# A nanobody against a tyrosine-bearing strand of elongation factor 1-beta

A tyrosine sits on a strand of elongation factor 1-beta from a Candidatus Bathyarchaeota archaeon, close to a helix carrying acidic side chains. This was the site for a 124-residue nanobody. Every structure and every effect on binding described here came from computational prediction, with nothing measured.

Target: MRILGGICMGRVMATIRVFPSTTEEDLNLLVESIDAKLPSEARLYTYRREPIAFGIEALILEVIVPEETMGEVLDRVEEAIRSVEGVSEVEVILTRRV

Starting nanobody: QVQLVESVGGLVQPGDSLRLSCAASGPTFSSYPMAWFRQVPGKEREFVSHINIDGRTNYADSVEGRFTISRDSAKRTVYLQMNTLAPEDTAAYYCAAASDPFYGLFRPESYGSWGQGTLVTVSS

In silico complex, binder last:
Amino acid sequence: MRILGGICMGRVMATIRVFPSTTEEDLNLLVESIDAKLPSEARLYTYRREPIAFGIEALILEVIVPEETMGEVLDRVEEAIRSVEGVSEVEVILTRRV
Amino acid sequence: QVQLVESVGGLVQPGDSLRLSCAASGPTFSSYPMAWFRQVPGKEREFVSHINIDGRTNYADSVEGRFTISRDSAKRTVYLQMNTLAPEDTAAYYCAAASDPFYGLFRPESYGSWGQGTLVTVSS
């Protein structure tokens, strides 16, 4: 049985775009700093770089969070990412159940 | 349950290349992200590279551009091609399998199965 006590034990994959503060930011080190600050309920699954303009790249993160607490956990994820030195802006692009 | 066995490492010179392989046994090889970690005695285990179930790869900053992780599902093997080796790459290298299809890439605790490790020494 996949459901216990009427509570769904599902997970959500959030796709998050992160804009670095400068074009000189080392994005791999930035990702490591972000991962270190994520709340314990969240797991960084993978990341990639996305060209946005004029030699500037954004990070695209895929982060796993629990479905039943998704709103609270994603708020803390966004807050944690914004707290990292070198991050200018954070936006959740989409979420999907996995 | 995945069991992991790394190839024999080696002693090499700076600038050399070396390919590590990690043979996996068990029926669920392609269902788990795989990673390489390394450890220098007296230091914490360090993330090297990761390949997820859809084939996306990520690398530590210190190895990107020099190392390549790949997977051969038919042979149930993950590889680490290490090019342009430097003394700083000297370490015990560990193959690891995630305990969940969607676990995080940098955190050793996300990996439930580990190889025994293989020593790579780059002379100084």

Numbering runs sequentially along each chain, without an antibody scheme.

That tyrosine is the target's Tyr45. In the starting model, the nanobody's CDR2 loop lay against it and its neighbours Thr46 and Tyr47, while CDR3 reached from the strand to Val31, Glu32 and Asp35 on the helix. This design was the first lead.

## Along the Tyr45 strand

Round 1 changed the binder's Pro33 to Arg in CDR1, with Ala98 to Glu and Leu105 to Met in CDR3. Pro33 had grazed the target's Tyr45, Ala98 had no lasting contact, and Leu105 had rested on Tyr45, Thr46 and Tyr47. Should the binder carry all three, the prediction went, its affinity would fall sharply. The model could not place it reliably, so no new contacts could be read.

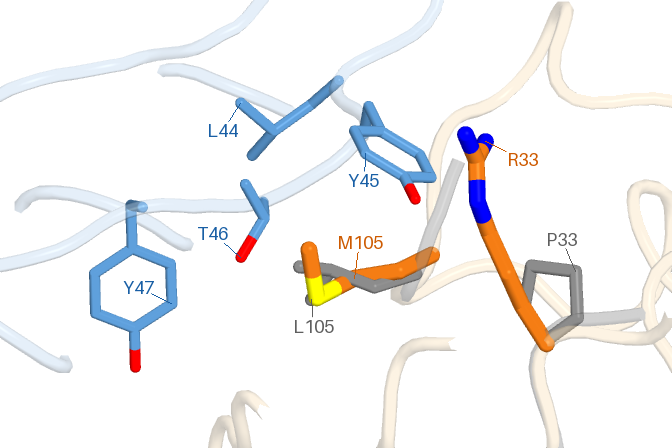
Leu105 to Met and Pro33 to Arg, overlaid on the earlier pose near target residues Leu44 to Tyr47, with old side chains gray, new ones orange and the target blue. Here and below, any dashes link polar atoms that lie close in one sampled model; the description keeps to bonds found in a majority of the models.

Round 2 paired Leu105 to Met with Pro101 to Ile, replacing a CDR3 proline that had brushed the target's Tyr45. Predicted binding deteriorated badly, with no dependable pose. Removing a proline frees the backbone, which may have unsettled the loop.

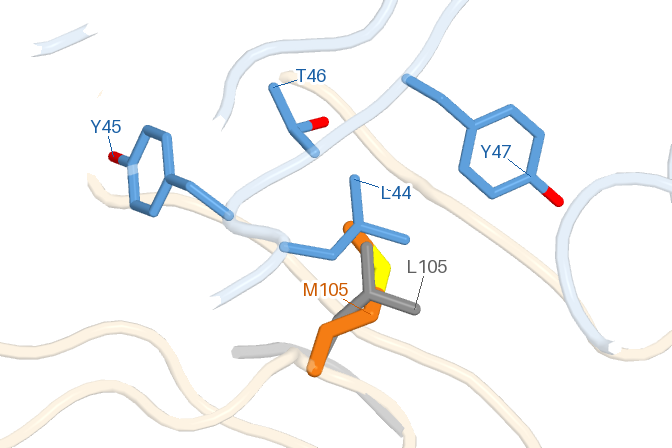
Leu105 to Met, overlaid near target residues Leu44 to Tyr47.

Round 3 combined Ile53 to Gly, Pro101 to Ile and Gly104 to Arg. The first two had skimmed the target's Tyr45, and Gly104 its Leu44. The modelled grip was far looser than before. The docking was uncertain, and such faint original contacts did not explain the loss.

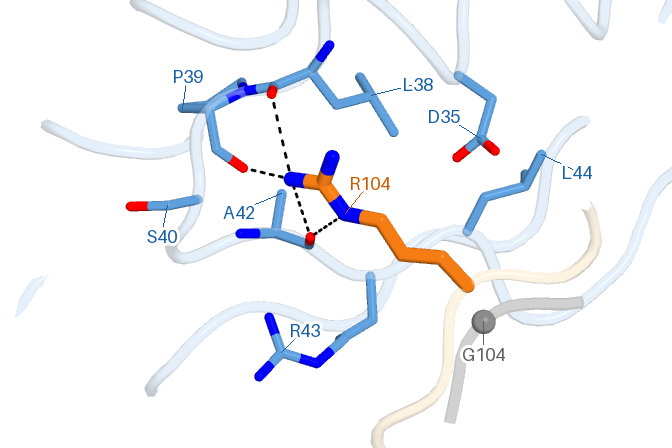
Gly104 to Arg near the target's Asp35, Leu38, Pro39 and Ala42.

Round 4 changed His50 to Tyr in CDR2 and Pro101 to Tyr, both at the fringe of the target's Tyr45. Computed affinity fell far below the current lead's. No trustworthy pose emerged; two added tyrosines may have crowded the strand.

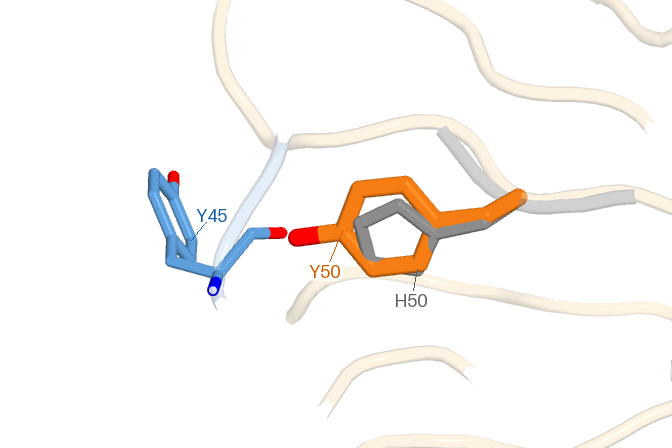
His50 to Tyr, overlaid beside the target's Tyr45.

Round 5 joined Pro101 to Ile with Asn58 to Leu. In CDR2, Asn58 had hydrogen-bonded to the target's Thr46 and Tyr47 backbone. The predicted consequence was greatly weakened binding, without a settled pose. Leucine's side chain cannot make those bonds, a plausible part of the cost.

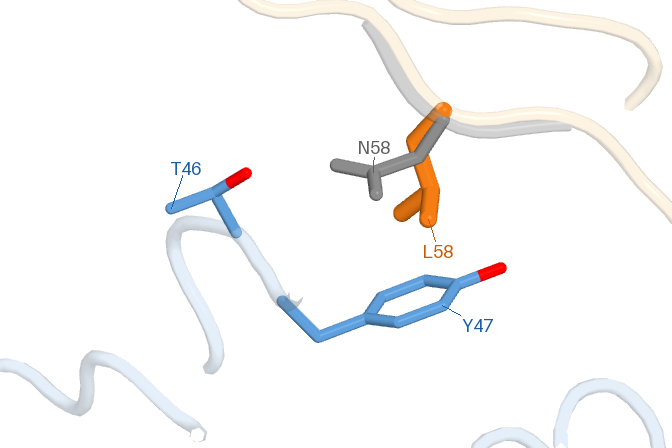
Asn58 to Leu, overlaid beside the target's Thr46 and Tyr47.

## Around the Asp35 helix

Round 6 brought together Pro101 to Ile, Gly104 to Arg and Leu105 to Met, at positions that had touched the target's strand between Leu44 and Tyr47. This was likely a better binder, and it became the current lead, carrying all three changes forward.

The pose shifted. Arg104 lay against the target's Asp35 and hydrogen-bonded to the backbones of Asp35, Leu38, Pro39 and Ala42. The backbones of Met105 and Ile101 bonded to the target's Asp35 and Arg43, respectively, while the binder's Asn52 and Asp54 gained bonds to Tyr45. Lost were the binder's Glu64 bond to Asn28, its Asp100 salt bridge to Arg11 and its Phe102 contact with Met13.

Only Arg104 separated this design from round 2. Its positive, branched tip can donate several hydrogen bonds, which probably suited the carbonyl oxygens where the helix gives way to a loop. Yet round 3 had it too, so the benefit seemed to depend on the accompanying residues.

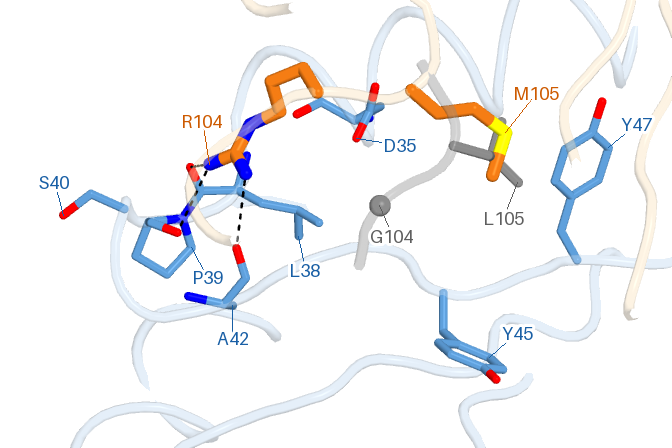
Leu105 to Met and Gly104 to Arg near the target's Asp35, Leu38, Pro39, Ala42 and Tyr47.

Round 7 changed Phe102 to Met, Arg104 to Pro and Phe106 to Tyr. Phe102 now only grazed the target's Ser40, Arg104 held the backbone bonds, and Phe106 nestled against Val31, Glu32, Asp35 and Tyr47. With these changes, affinity was expected to plunge. The pose was unresolved, and proline could not have supplied arginine's bonds.

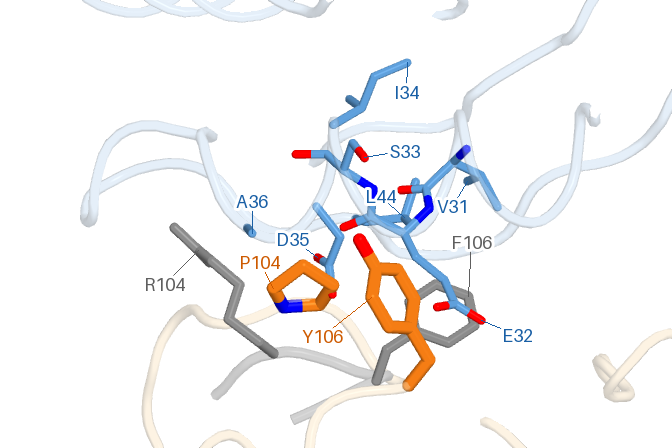
Phe106 to Tyr and Arg104 to Pro, overlaid near the target's Val31, Glu32 and Asp35.

## CDR1 and the strand contacts

Round 8 changed Pro33 to Arg and Met34 to Val, two CDR1 residues with no persistent target contact in the current lead. Modelled binding deteriorated severely, and placement was unreliable. Contacts offered no explanation, though these residues may support the loops.

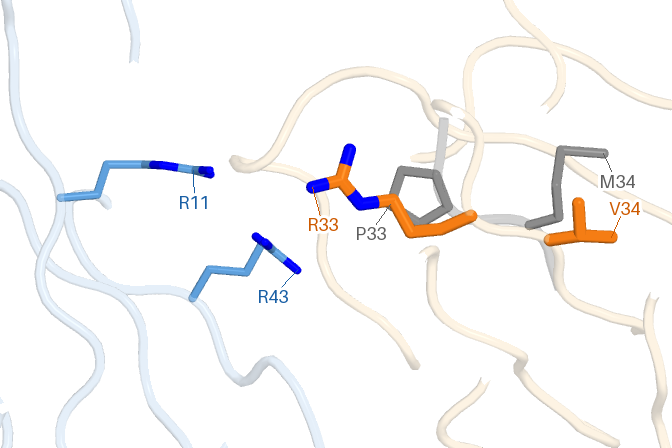
Pro33 to Arg and Met34 to Val, with the target's Arg11 and Arg43.

Round 9 combined Asn52 to Ile, Phe102 to Ser and Tyr103 to Gln. Asn52 had bonded to the target's Tyr45 backbone, Phe102 had brushed Ser40, and Tyr103 had leaned on and bonded to Arg43. The predicted grip was much looser, with no clear pose. Losing a polar group and two rings may have loosened both loops.

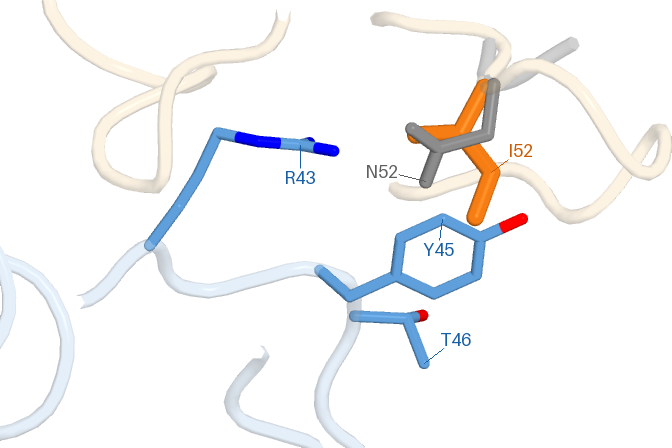
Asn52 to Ile, overlaid near the target's Arg43, Tyr45 and Thr46.

Round 10 made Asn58 to Phe, at the bonds to the target's Thr46 and Tyr47, and Phe102 to Gln, beside Ser40. Computed affinity dropped steeply and the docking was doubtful. Like leucine, phenylalanine lacks the amide that presumably suited the strand.

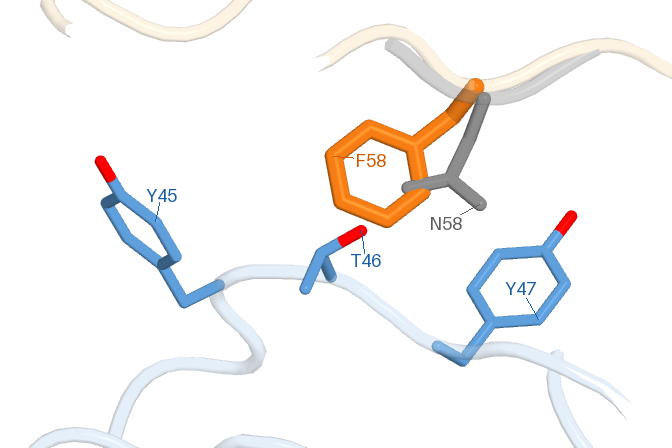
Asn58 to Phe, overlaid near the target's Tyr45, Thr46 and Tyr47.

Round 11 changed Phe102 to Trp and Tyr103 to Ile, residues that had met the target's Ser40 and Arg43, respectively. The expected consequence was much weaker binding. No firm pose appeared; isoleucine offers arginine neither a ring nor a hydroxyl, which may have mattered.

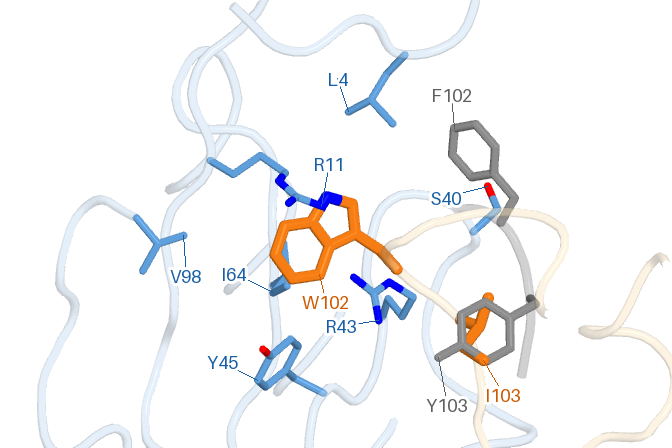
Phe102 to Trp and Tyr103 to Ile, overlaid near the target's Ser40, Arg43 and Tyr45.

## Between the helix and Tyr47

Round 12 paired Ile101 to His with Phe106 to His. Ile101's backbone had bonded to the target's Arg43, and Phe106 had spanned the helix and Tyr47. This was likely a far poorer binder than the current lead. Its position was indeterminate, and histidine may be too polar beside Val31 and Tyr47.

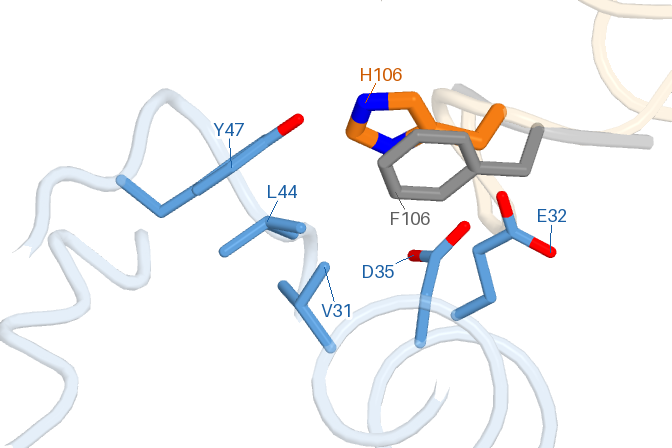
Phe106 to His, overlaid among the target's Val31, Glu32, Asp35 and Tyr47.

Round 13 tried Asn58 to Asp and Phe106 to Tyr, whose old side chains had both touched the target's Tyr47. Should the binder carry this pair, its affinity was predicted to fall heavily. No pose was convincing. Aspartate loses asparagine's hydrogen-bond donor and tyrosine adds a hydroxyl, so either modest alteration could have been responsible.

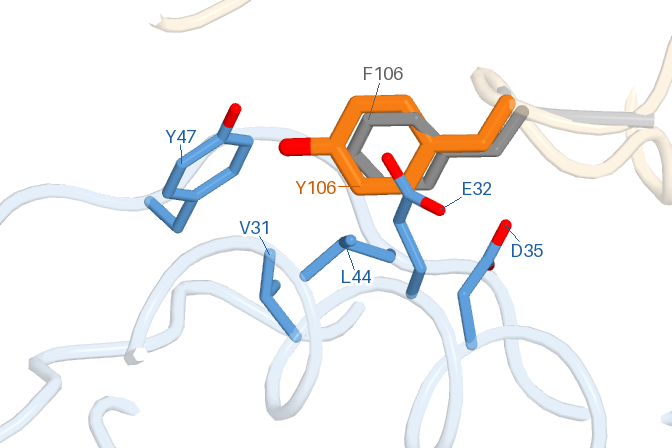
Phe106 to Tyr, overlaid among the target's Val31, Glu32, Asp35 and Tyr47.

Round 14 combined Asn58 to Asp, Phe102 to Gln and Phe106 to Gln, at contacts with the target's strand, Ser40 and helix, respectively. Computed binding deteriorated markedly, leaving the placement uncertain. Two glutamines probably could not replace the nonpolar surface of two rings.

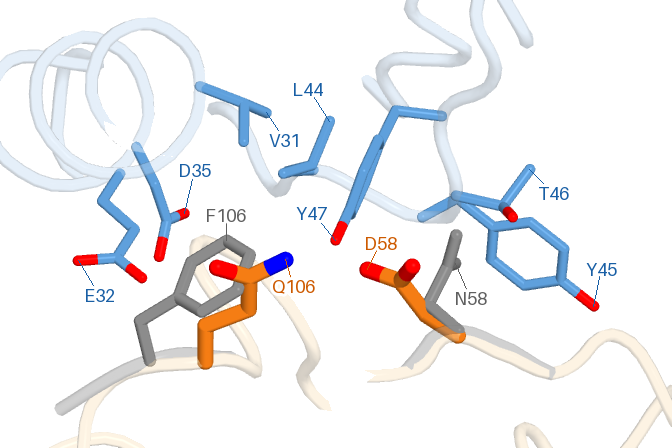
Phe106 to Gln and Asn58 to Asp, overlaid near the target's Val31, Asp35, Thr46 and Tyr47.

## The loop from Leu38 to Ala42

Round 15 changed Phe102 to Ser, Arg104 to Trp and Phe106 to Trp. The first two had touched this target loop, and the third the helix. The predicted grip was far looser, with no reliable arrangement. Tryptophan is bulky and has only one side-chain donor, perhaps too little for Arg104's role.

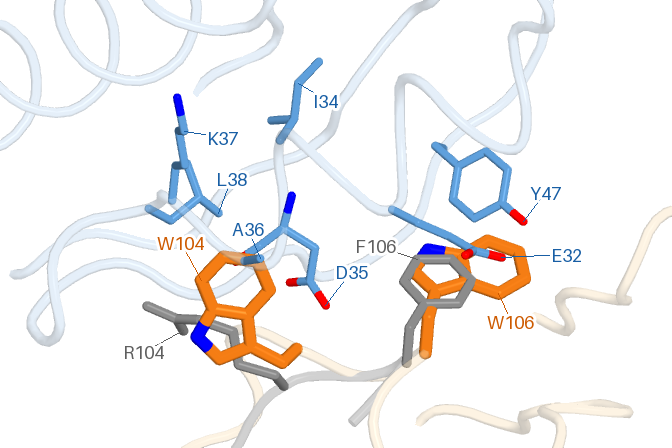
Arg104 to Trp and Phe106 to Trp, overlaid near the target's Glu32, Asp35, Leu38 and Tyr47.

Round 16 made Ile101 to Val, beside the target's Arg43, and Arg104 to Gly, at the loop's backbone. Modelled affinity sank far below the current lead's. The pose was unsettled, consistent with the loss of arginine's bonds, though valine was not tested separately.

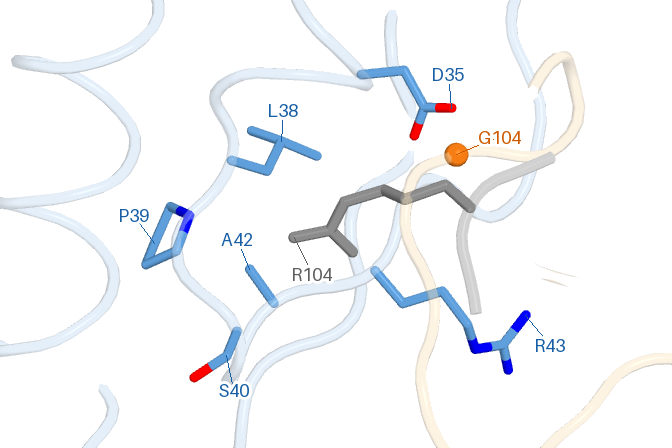
Arg104 to Gly, overlaid near the target's Asp35, Leu38, Pro39 and Ala42.

Round 17 combined Asn52 to Arg, Tyr103 to Asn and Arg104 to Lys, altering residues bonded to the target's Tyr45, Arg43 and loop, respectively. The computed consequence was severely weakened binding, without a credible pose. Lysine keeps the charge but lacks arginine's broad tip; the other changes prevented a clean comparison.

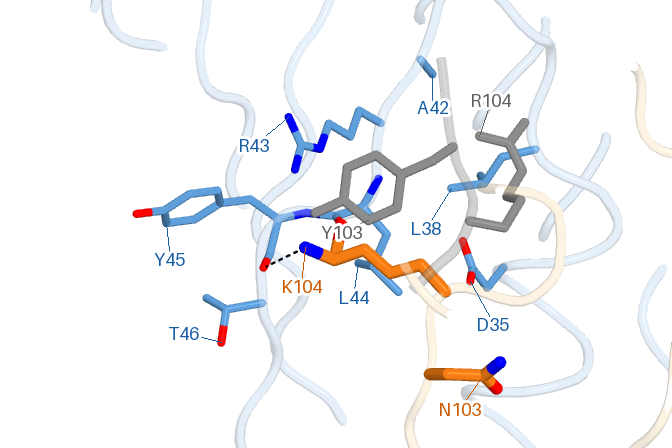
Arg104 to Lys and Tyr103 to Asn near the target's Asp35, Leu38, Ala42 and Arg43.

Round 18 changed Tyr59 to Lys, Phe102 to Ile and Arg104 to Leu. Tyr59 had skimmed the target's Tyr47, while the others had met the loop. This was likely a much poorer binder. It could not be docked with certainty, and leucine would presumably leave the loop's carbonyls without a partner.

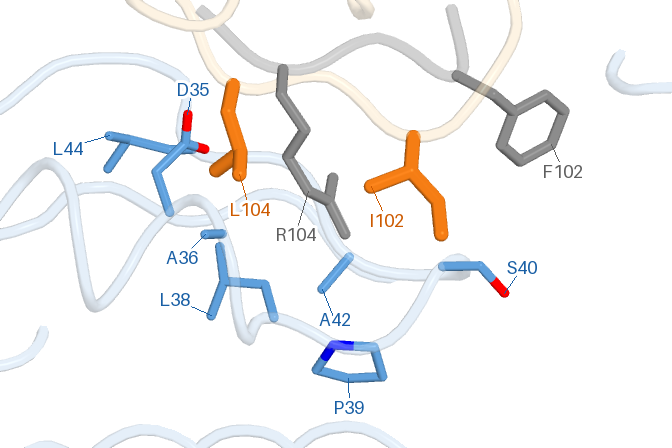
Arg104 to Leu and Phe102 to Ile, overlaid near the target's Asp35, Leu38, Pro39 and Ser40.

## CDR2 beside Thr46

Round 19 paired Ile53 to Gly with Arg56 to Ser. Ile53 had no stable target contact, while Arg56 had rested on the target's Thr46, near its similarly charged Arg96. With both changes, affinity was predicted to rise, and this design became the current lead.

Gly53 stayed out of steady contact, Ser56 lightly touched the target's Tyr45 and Thr46, and the binder's Asp61 lost a salt bridge to the target's Arg49. Relief of charge repulsion was a plausible reason for the gain, but neither change was tested alone.

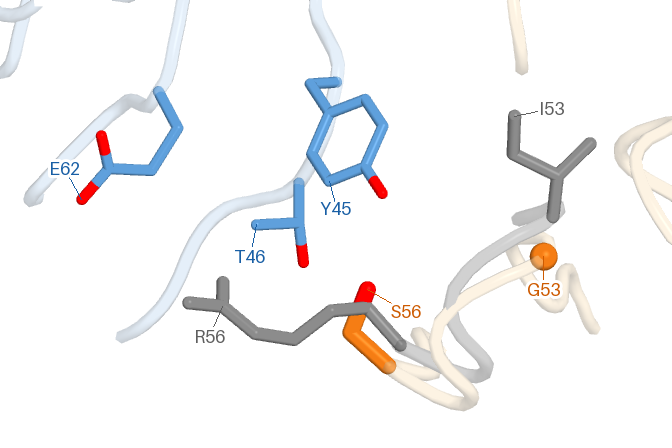
Arg56 to Ser and Ile53 to Gly near the target's Tyr45, Thr46 and Glu62.

## What the site asks of a binder

The round 19 design was the best overall, carrying Gly53, Ser56, Ile101, Arg104 and Met105. It was predicted to bind far better than the start, though confidence in its interface was only moderate.

Final nanobody: QVQLVESVGGLVQPGDSLRLSCAASGPTFSSYPMAWFRQVPGKEREFVSHINGDGSTNYADSVEGRFTISRDSAKRTVYLQMNTLAPEDTAAYYCAAASDIFYRMFRPESYGSWGQGTLVTVSS

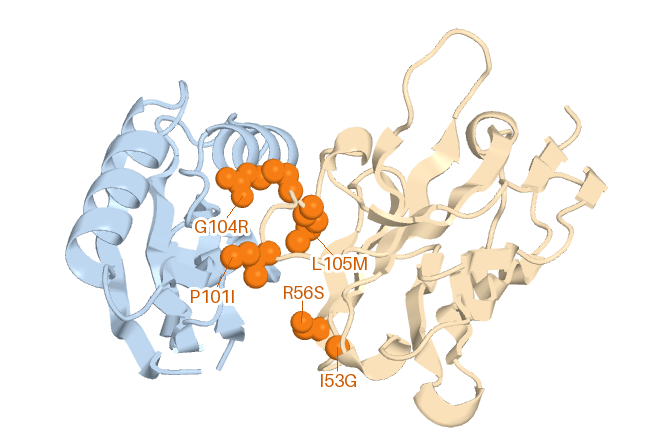
The final complex, with the target pale blue, the binder pale orange and side chains that differ from the start as orange spheres.

In CDR3, the predictions favored arginine at binder position 104, bonding to the target's backbone from Asp35 into the following loop. Beside it, nonpolar Met105 lay on Leu44 and Tyr47, Phe106 covered the helix and Tyr47, and Tyr103 offered Arg43 a ring and a hydrogen bond.

Along the strand, they favored small polar side chains: the binder's Asn52 and Asp54 at Tyr45, and Asn58 at Thr46 and Tyr47. The framework's Asp61 added a bond to the target's Asn28.

They argued against replacing Arg104, Phe106, Tyr103 or either asparagine, and possibly against a positive charge at position 56. Every variant altering Pro33 or Phe102 also fared badly. Because changes always came in groups, these cautions apply most firmly to the combinations tried.